The binder, a nanobody, covered a stretch of β-strands and neighbouring loops on 3-aminobutyryl-CoA ammonia lyase from Clostridium, a surface where charged and hydrophobic side chains lie side by side. Every structure and effect described here came from computational prediction, not from measurement.

Target sequence: MAFVKPEKNYETMIRVRLSSGDAHYAGELVNGSHAIELMGDAATELMIMHDGNEGQCIGYDTIQFTAPMYAGDFLEVAARIIGIEGNKRKVQCRAFKIATNARIKEQDSAVDVLETPVMTSEAIATYVVPEK

Starting nanobody: QVQLQESGGGLVQPGGSLRLSCAASGSSFRADKMGWYRQTPGNQRELVATISIIDNTDYADSLKGRFTISRENAENTVYLQMNSLKPEDTAIYYCKYTLWQPGGKDVDYWGQGTQVTVSS

Structure prediction before any mutation:
């Protein structure tokens, strides 16, 4: 059986700010695994709205990291259902950096608001719900 | 900036076959939908085929069965296999690449086109 496009567009988005506690690497760099955790939050909300059930993530088809994330960055993390097959849902997730520290010497609080959000990560996951 | 490069066009005899390819450069993100369109002089571009990130395909009714769209997951590349070509298939073929962004902010990119000419 093949996955088919859902009859309605189901998507959700959460907005978060990355904290110093999220940074694990030099230069306040945030681990990509934290983006995956946030994608899980967005995807779970999406599953609740679509199926009335959190579902269970049974795996990721793909995960890619396309730009760095830093403490203090604001992210928009979105999820949408792109395919349905029986009790399975393909969920596409993307995280976008929308504001980041300007890195201006002696202006530690200067922040660049990005005219075009920069995608930092994306994933496609498979979720399952109880059969009905 | 995403840039799309079509290849595989050319001159072919009626009944022949061609395989077009389109690759994206200048970006590491994956296309949500890729497609092929064609245009003859004085006419609007018309849909040939599309394929989604999960391989759902759609074809113009008149071309179904002769043309096959496919995509290569690793390289963000889309192909169009064209069989049983007819003179009326002569056109410039363009690839199109769509990036999903939440809130209805999808972005479309177009290639520069590749000429396909079917004549004896």
């Amino acid at each position: 059986m093949a996955f088919v496009k859902p009859e309605k567009n189901y998507e959700t988005m959460i907005r978060v700010r990355l904290s110093s506690g999220d940074a694990h690497y030099a230069g306040e760099l945030v681990n990509g695994s934290h983006a995956i955790e946030l994608m899980g939050d967005a995807a779970t909300e999406l599953m609740i709205m679509h199926d009335g059930n959190e579902g269970q993530c049974i795996g990721y088809d793909t995960i890619q990291f396309t730009a760095p994330m830093y403490a203090g960055d604001f992210l928009e993390v979105a999820a949408r259902i792109i395919g349905i097959e029986g009790n399975k849902r393909k969920v596409q997730c993307r995280a976008f950096k929308i504001a980041t520290n300007a890195r201006i010497k002696e202006q530690d609080s200067a922040v660049d608001v990005l005219e075009t959000p920069v995608m930092t990560s994306e994933a496609i996951a498979t979720y399952v719900v109880p059969e009905k | 900036q995403v840039q799309l490069q079509e290849s595989g066009g050319g001159l072919v005899q009626p009944g022949g076959s061609l395989r077009l390819s389109c690759a994206a450069s200048g970006s590491s993100f994956r296309a949500d939908k890729m497609g092929w369109y064609r245009q003859t002089p004085g006419n609007q571009r018309e849909l040939v085929a599309t394929i989604s990130i999960i391989d759902n395909t759609d074809y113009a009714d008149s071309l179904k069965g002769r043309f096959t769209i496919s995509r290569e997951n690793a390289e963000n590349t889309v192909y169009l296999q064209m069989n049983s070509l007819k003179p009326e298939d002569t056109a410039i073929y363009y690839c199109k690449y769509t990036l999903w962004q939440p809130g209805g902010k999808d972005v479309d990119y177009w290639g520069q086109g590749t000429q396909v000419t079917v004549s004896s």

Residues are numbered sequentially along each chain, rather than by an antibody scheme. All replacements were in the binder's three binding loops, CDR1 to CDR3. Each round began from the best design so far and was compared with it.

## Round 1: W100D and G103V

In CDR3, W100 lay against target A78, A79, R80, Q92 and R94 and hydrogen-bonded to E11 and, through backbone, R94. G103 made a backbone hydrogen bond to target E11. With W100D and G103V in place, predicted binding fell sharply. The variant could not be placed reliably. Losing the broad indole ring was a plausible cause, although valine may also have strained the loop.

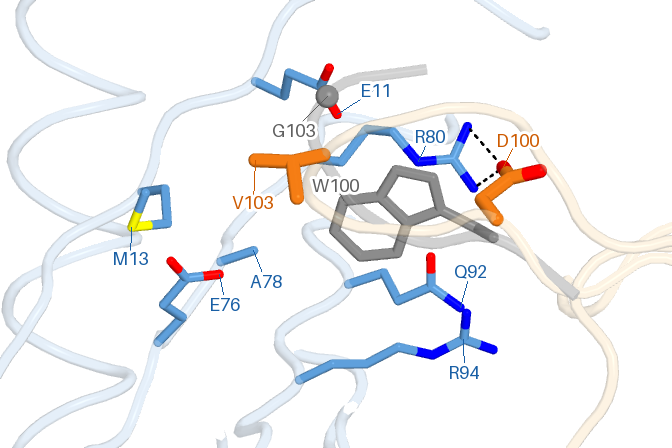
W100D and G103V near target E11, A78, R80 and R94, with old side chains gray, new ones orange and target residues blue. Only one of the repeated predictions is pictured each time, with dashes for its possible hydrogen bonds; the text follows the consensus of the predictions, so the two can differ.

## Round 2: P102K and G103R

P102 rested on target A78 and F96, beside G103 and its bond to E11. P102K and G103R yielded a binder predicted to grip less firmly. K102 only grazed target E11, E76 and F96, while R103 lay against E11 and M13. Binder G104 took up a backbone bond to E11, and binder D106 paired with target R80. These gains apparently did not repay the lost proline packing or glycine flexibility.

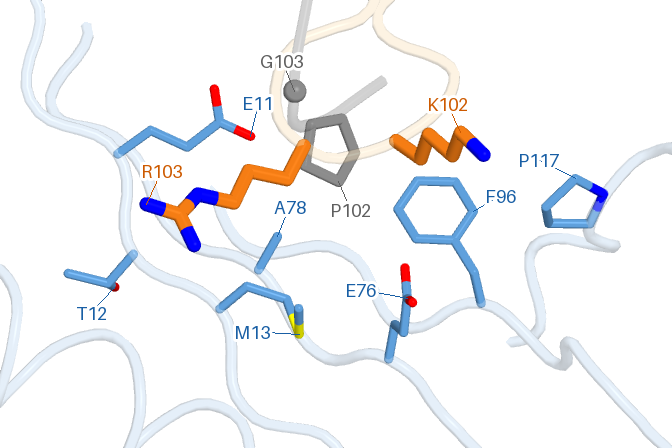
P102K and G103R near target E11, M13, E76 and F96.

## Round 3: R30T and I54Y

R30 in CDR1 formed a salt bridge with target E122 and hydrogen bonds to T62 and, through backbone, R94. I54 in CDR2 touched target I82. Together, R30T and I54Y were a predicted downgrade to binding. No dependable pose emerged, and the shortened side chain at 30 could not be separated from the bulkier one at 54 as a cause.

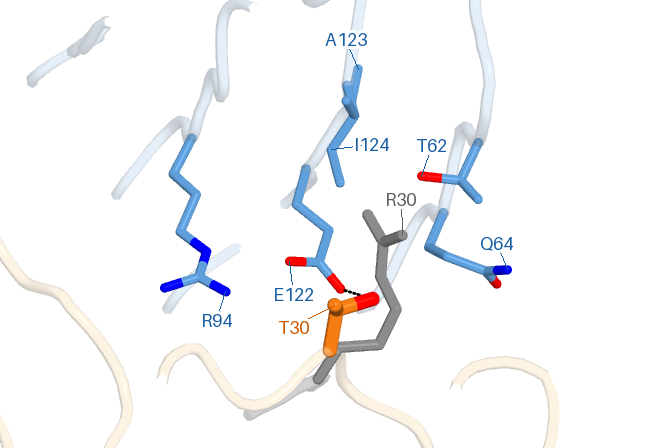
R30T near target T62, R94 and E122.

## Round 4: P102D

P102D alone exchanged the proline lying on target A78 and F96 for an acid. The computed outcome for binding was a steep decline, with no trustworthy pose. A carboxylate probably suited neither this hydrophobic patch nor the nearby target acids E11 and E76.

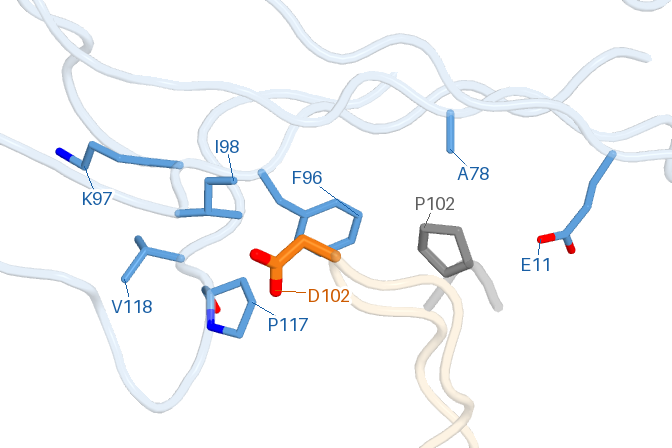
P102D, laid onto the earlier design's pose, near target E11, A78 and F96.

## Round 5: S28Q and N56M

S28 in CDR1 had no lasting contact, and N56 in CDR2 hydrogen-bonded to the backbone of target F3. With S28Q and N56M in place, predicted binding was stronger than for the best design so far, and both were carried forward. Q28 also lacked a lasting contact, but M56 lay along target F3, V4 and K5, and binder I54 reached target I124. The flexible, nonpolar methionine was the likelier contributor, though it was not tested alone.

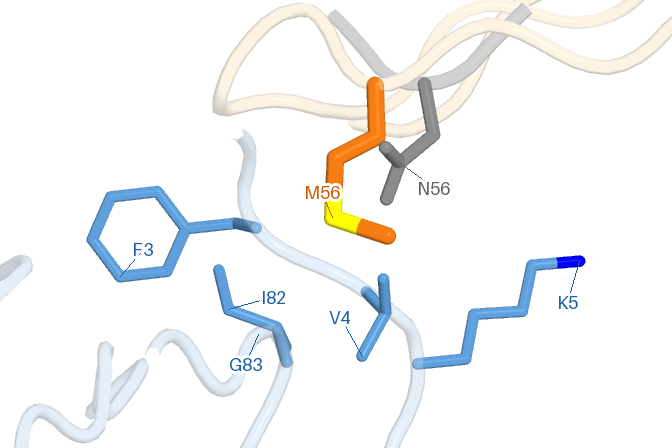
N56M near target F3, V4 and K5.

## Round 6: I54R

I54R put a long, charged side chain where isoleucine now sat among target F3, I82, K90 and I124. There was reason to expect much weaker binding. The model found no convincing pose, perhaps because arginine brought a positive charge into a largely hydrophobic site beside K90.

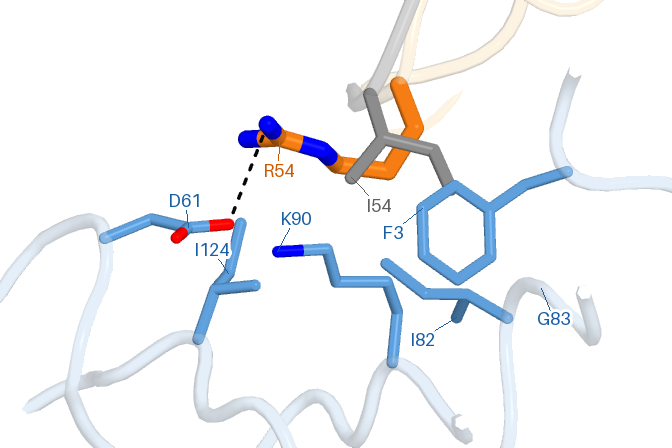
I54R near target F3, I82, K90 and I124.

## Round 7: I54S and P102Y

I54S shortened the residue in that same site, and P102Y replaced the proline on target A78 and F96. With both in place, predicted binding fell. S54 scarcely reached target I82 and K90. Y102 hydrogen-bonded to target E76 and lay against F96, I98 and P117. Binder M56 traded target K5 for G83, and binder W100 and G103 lost their bonds to target E11. Lost packing at 54 may have outweighed anything tyrosine offered.

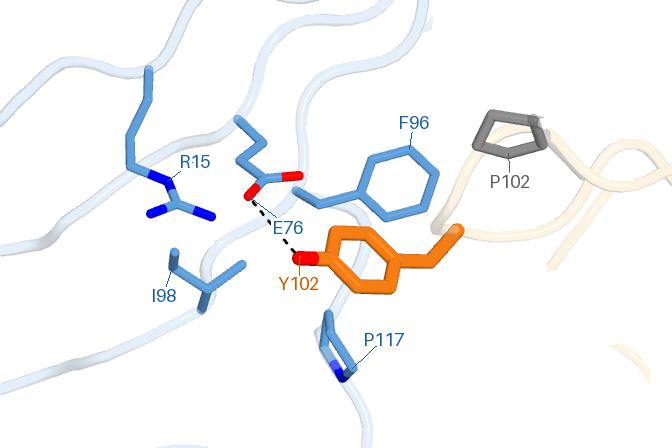
P102Y near target E76, F96, I98 and P117, with the old binder laid onto the new pose.

## Round 8: A31I and D32Y

In CDR1, A31 made no stable contact, whereas D32 formed salt bridges with target R80 and R94. A31I and D32Y yielded a binder predicted to grip far less firmly, and its position on the target was uncertain. Removing the acid from between two arginines was the likelier cause, although the added bulk at 31 could have contributed.

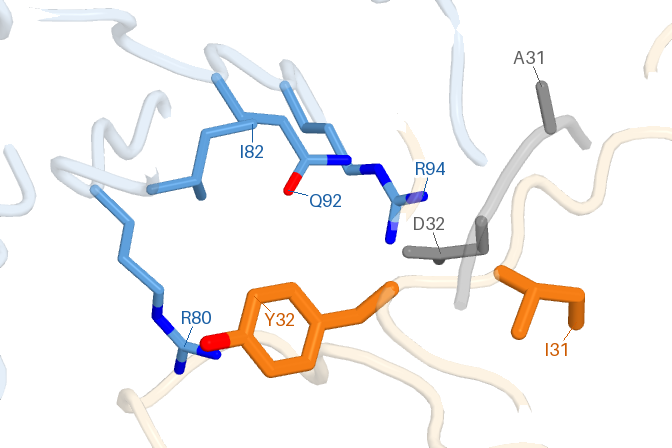
D32Y and A31I near target R80, Q92 and R94.

## Round 9: I54F and G103S

I54 touched target F3, I82, K90 and I124, and G103 bonded through backbone to target E11. I54F with G103S amounted to a downgrade in modelled binding. F54 retained only I82 and K90, and S103 merely brushed target E11 and M13. Binder R30 and I53 gained packing on target R94 and I82, respectively, while binder D32 lost its bridge to target R80. A flat ring may have fitted less well than isoleucine, or the loop may have needed its glycine.

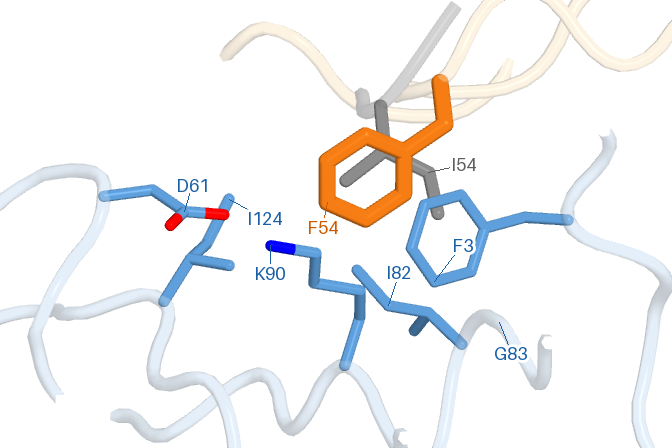
I54F near target F3, I82, K90 and I124.

## Round 10: R30E and G104K

In the best design so far, R30 only skimmed target R94 and E122, and G104 in CDR3 hardly reached target E11. The replacements were R30E and G104K, and the predicted outcome for binding was essentially no change. Neither was kept. E30 made a backbone hydrogen bond to target R94, and K104 found no steady partner. Tolerance of a reversed charge suggested that the arginine was dispensable, unless the two effects cancelled.

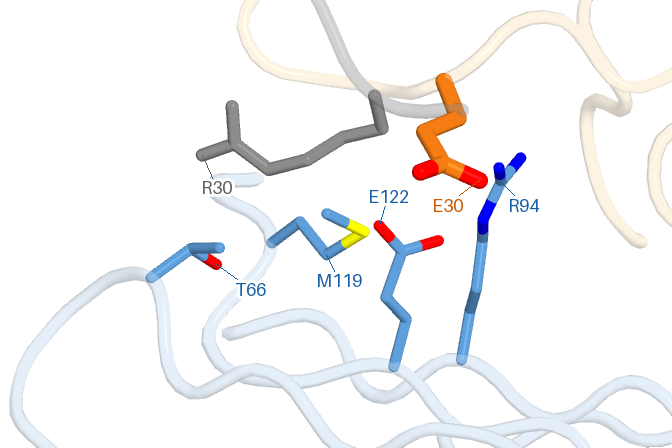
R30E near target R94 and E122.

## Round 11: I54Y and W100D

I54Y altered the residue against target F3, I82, K90 and I124, and W100D removed the ring spanning target E11, A78 to R80, Q92 and R94. With both in place, predicted binding was far weaker than for the best design so far. No reliable pose was found. Two packing sites were probably disrupted at once, leaving the share of each unknown.

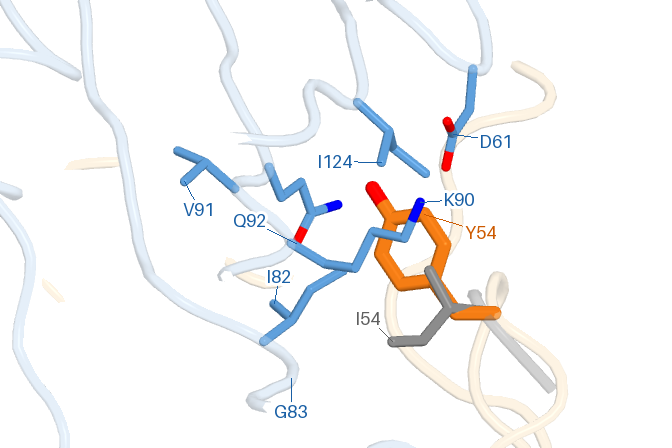
I54Y, laid onto the earlier design's pose, near target I82, K90 and I124.

## Round 12: M56W and W100R

M56W enlarged the residue along target F3, V4 and K5, while W100R replaced the ring lying on target R80, R94 and their neighbours. There was reason to expect a large loss of binding. The complex could not be modelled with confidence. An arginine between two target arginines would probably be repelled, and tryptophan may have been too bulky at 56.

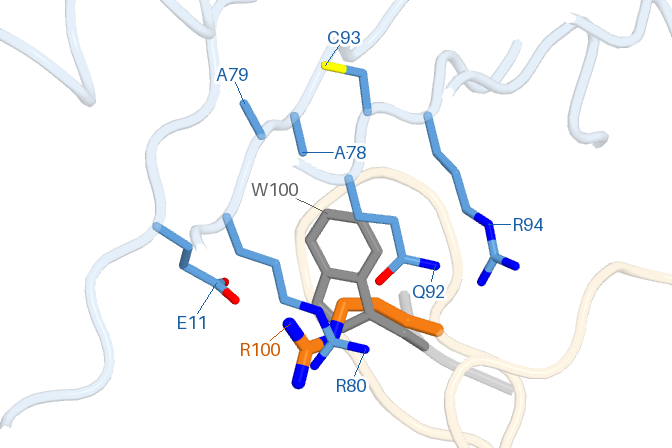
W100R, laid onto the earlier design's pose, near target A78, R80, Q92 and R94.

## Round 13: F29Q and P102S

F29 in CDR1 had touched target M119 at the start but now had no consistent partner; P102 still rested on target A78 and F96. With F29Q and P102S in place, predicted binding rose, and both were retained. Q29 lay against target R94 and M119. S102 hydrogen-bonded to target E76 and touched F96 and P117. Binder W100 and G103 gave up their bonds to target E11, and G103 bonded through backbone to E76 instead. A small, uncharged hydrogen-bond donor may have let the loop settle against E76, though Q29 could share the credit.

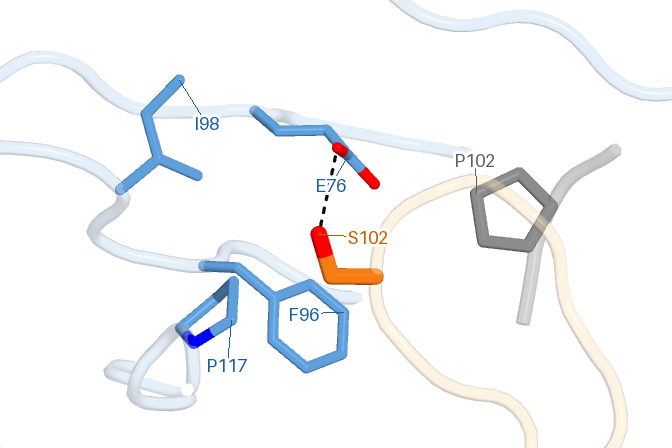
P102S near target E76, F96 and P117, with the old binder laid onto the new pose.

## Round 14: Q28G and D32G

Q28 lightly touched target Q64, T66 and E122, while D32 bridged to target R80 and R94 and hydrogen-bonded to Q92. Q28G and D32G yielded a binder expected to grip much less firmly, with no credible pose. As in round 8, loss of the aspartate was the main suspect, but two glycines could also have loosened CDR1.

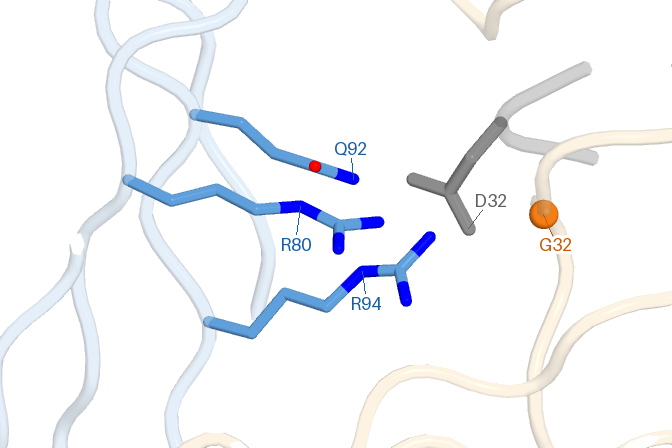
D32G near target R80, Q92 and R94.

## Round 15: I54V

I54V trimmed one carbon from the side chain contacting target F3, I82, K90 and I124. It proved a downgrade to predicted binding. V54 kept I82 and I124 but no longer reached F3 or K90. Alongside the other variants here, this suggested that the site required isoleucine's length and shape as well as its hydrophobicity.

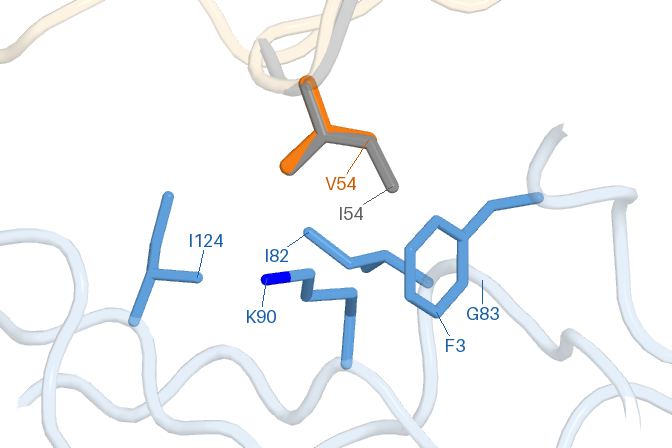
I54V near target F3, I82, K90 and I124.

## Round 16: W100F and S102A

W100 covered target A78 to R80, Q92 and R94, and S102 bonded to target E76 while touching F96 and P117. After W100F and S102A, the modelled outcome for binding was a decline. F100 kept the backbone bond to R94 but lost packing on A79 and R94, and A102 kept its packing without the E76 bond. Binder Q29 lost contact with target R94, and binder D32 with target R80. Either the smaller ring or the missing hydroxyl could have been responsible.

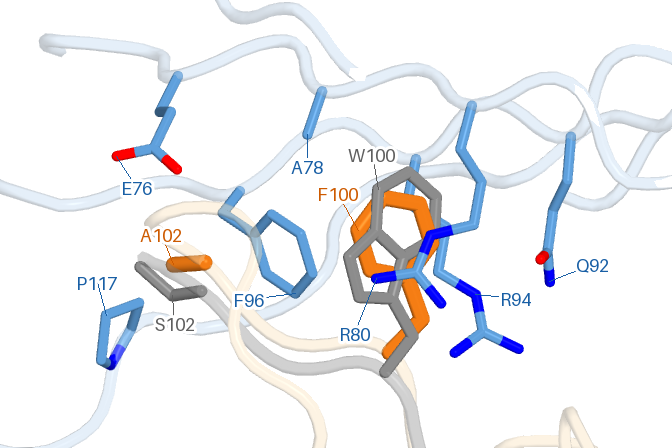
W100F and S102A near target E76, A78, R80, R94 and F96.

## Round 17: G104N

G104N added a polar side chain where glycine had only glanced off target E11 and E76. With it in place, predicted binding was stronger than for the best design so far, and it was kept. N104 lay against target E11 and made a backbone hydrogen bond to R80. Binder W100 gained contact with target C93, although binder D32 lost its bridge to target R80. Asparagine probably seated CDR3 more closely.

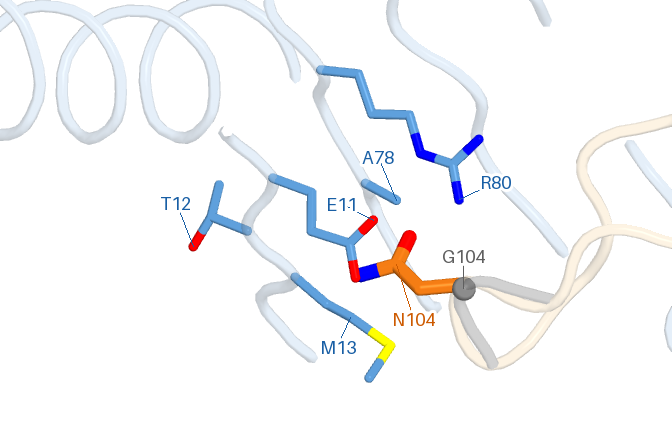
G104N near target E11 and R80.

## The resulting design

The best design overall carried S28Q, F29Q, N56M, P102S and G104N. Its interface was modelled with confidence, and its predicted binding was far stronger than at the start.

Final nanobody: QVQLQESGGGLVQPGGSLRLSCAASGSQQRADKMGWYRQTPGNQRELVATISIIDMTDYADSLKGRFTISRENAENTVYLQMNSLKPEDTAIYYCKYTLWQSGNKDVDYWGQGTQVTVSS

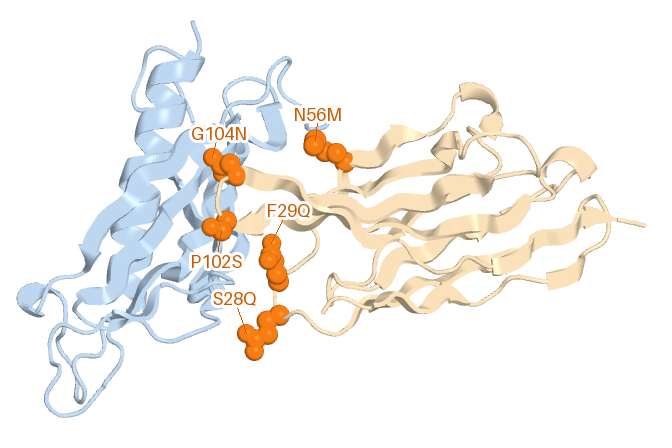
The final complex, with the target pale blue, the binder pale orange and side chains that differ from the start as orange spheres.

The predictions favored a large aromatic residue, W100, across target A78 to R80 and Q92 to R94, and an acid, D32, beside target R94 and Q92, although neither was replaced alone. They favored isoleucine at binder position 54 against target I82, K90 and I124, and a flexible nonpolar residue, M56, along target F3 to K5.

Uncharged polar side chains suited the surrounding binder positions: Q29 on target R94 and M119, S102 at target E76, and N104 at target E11. Binder R30 and D106 formed salt bridges with target E122 and R80, respectively, though R30 appeared replaceable.

The predictions argued against charged residues at binder positions 54, 100 and 102, and against shortening or enlarging I54. Every variant lacking D32 or G103 also fared worse, always with a second replacement present, so both were best left in place.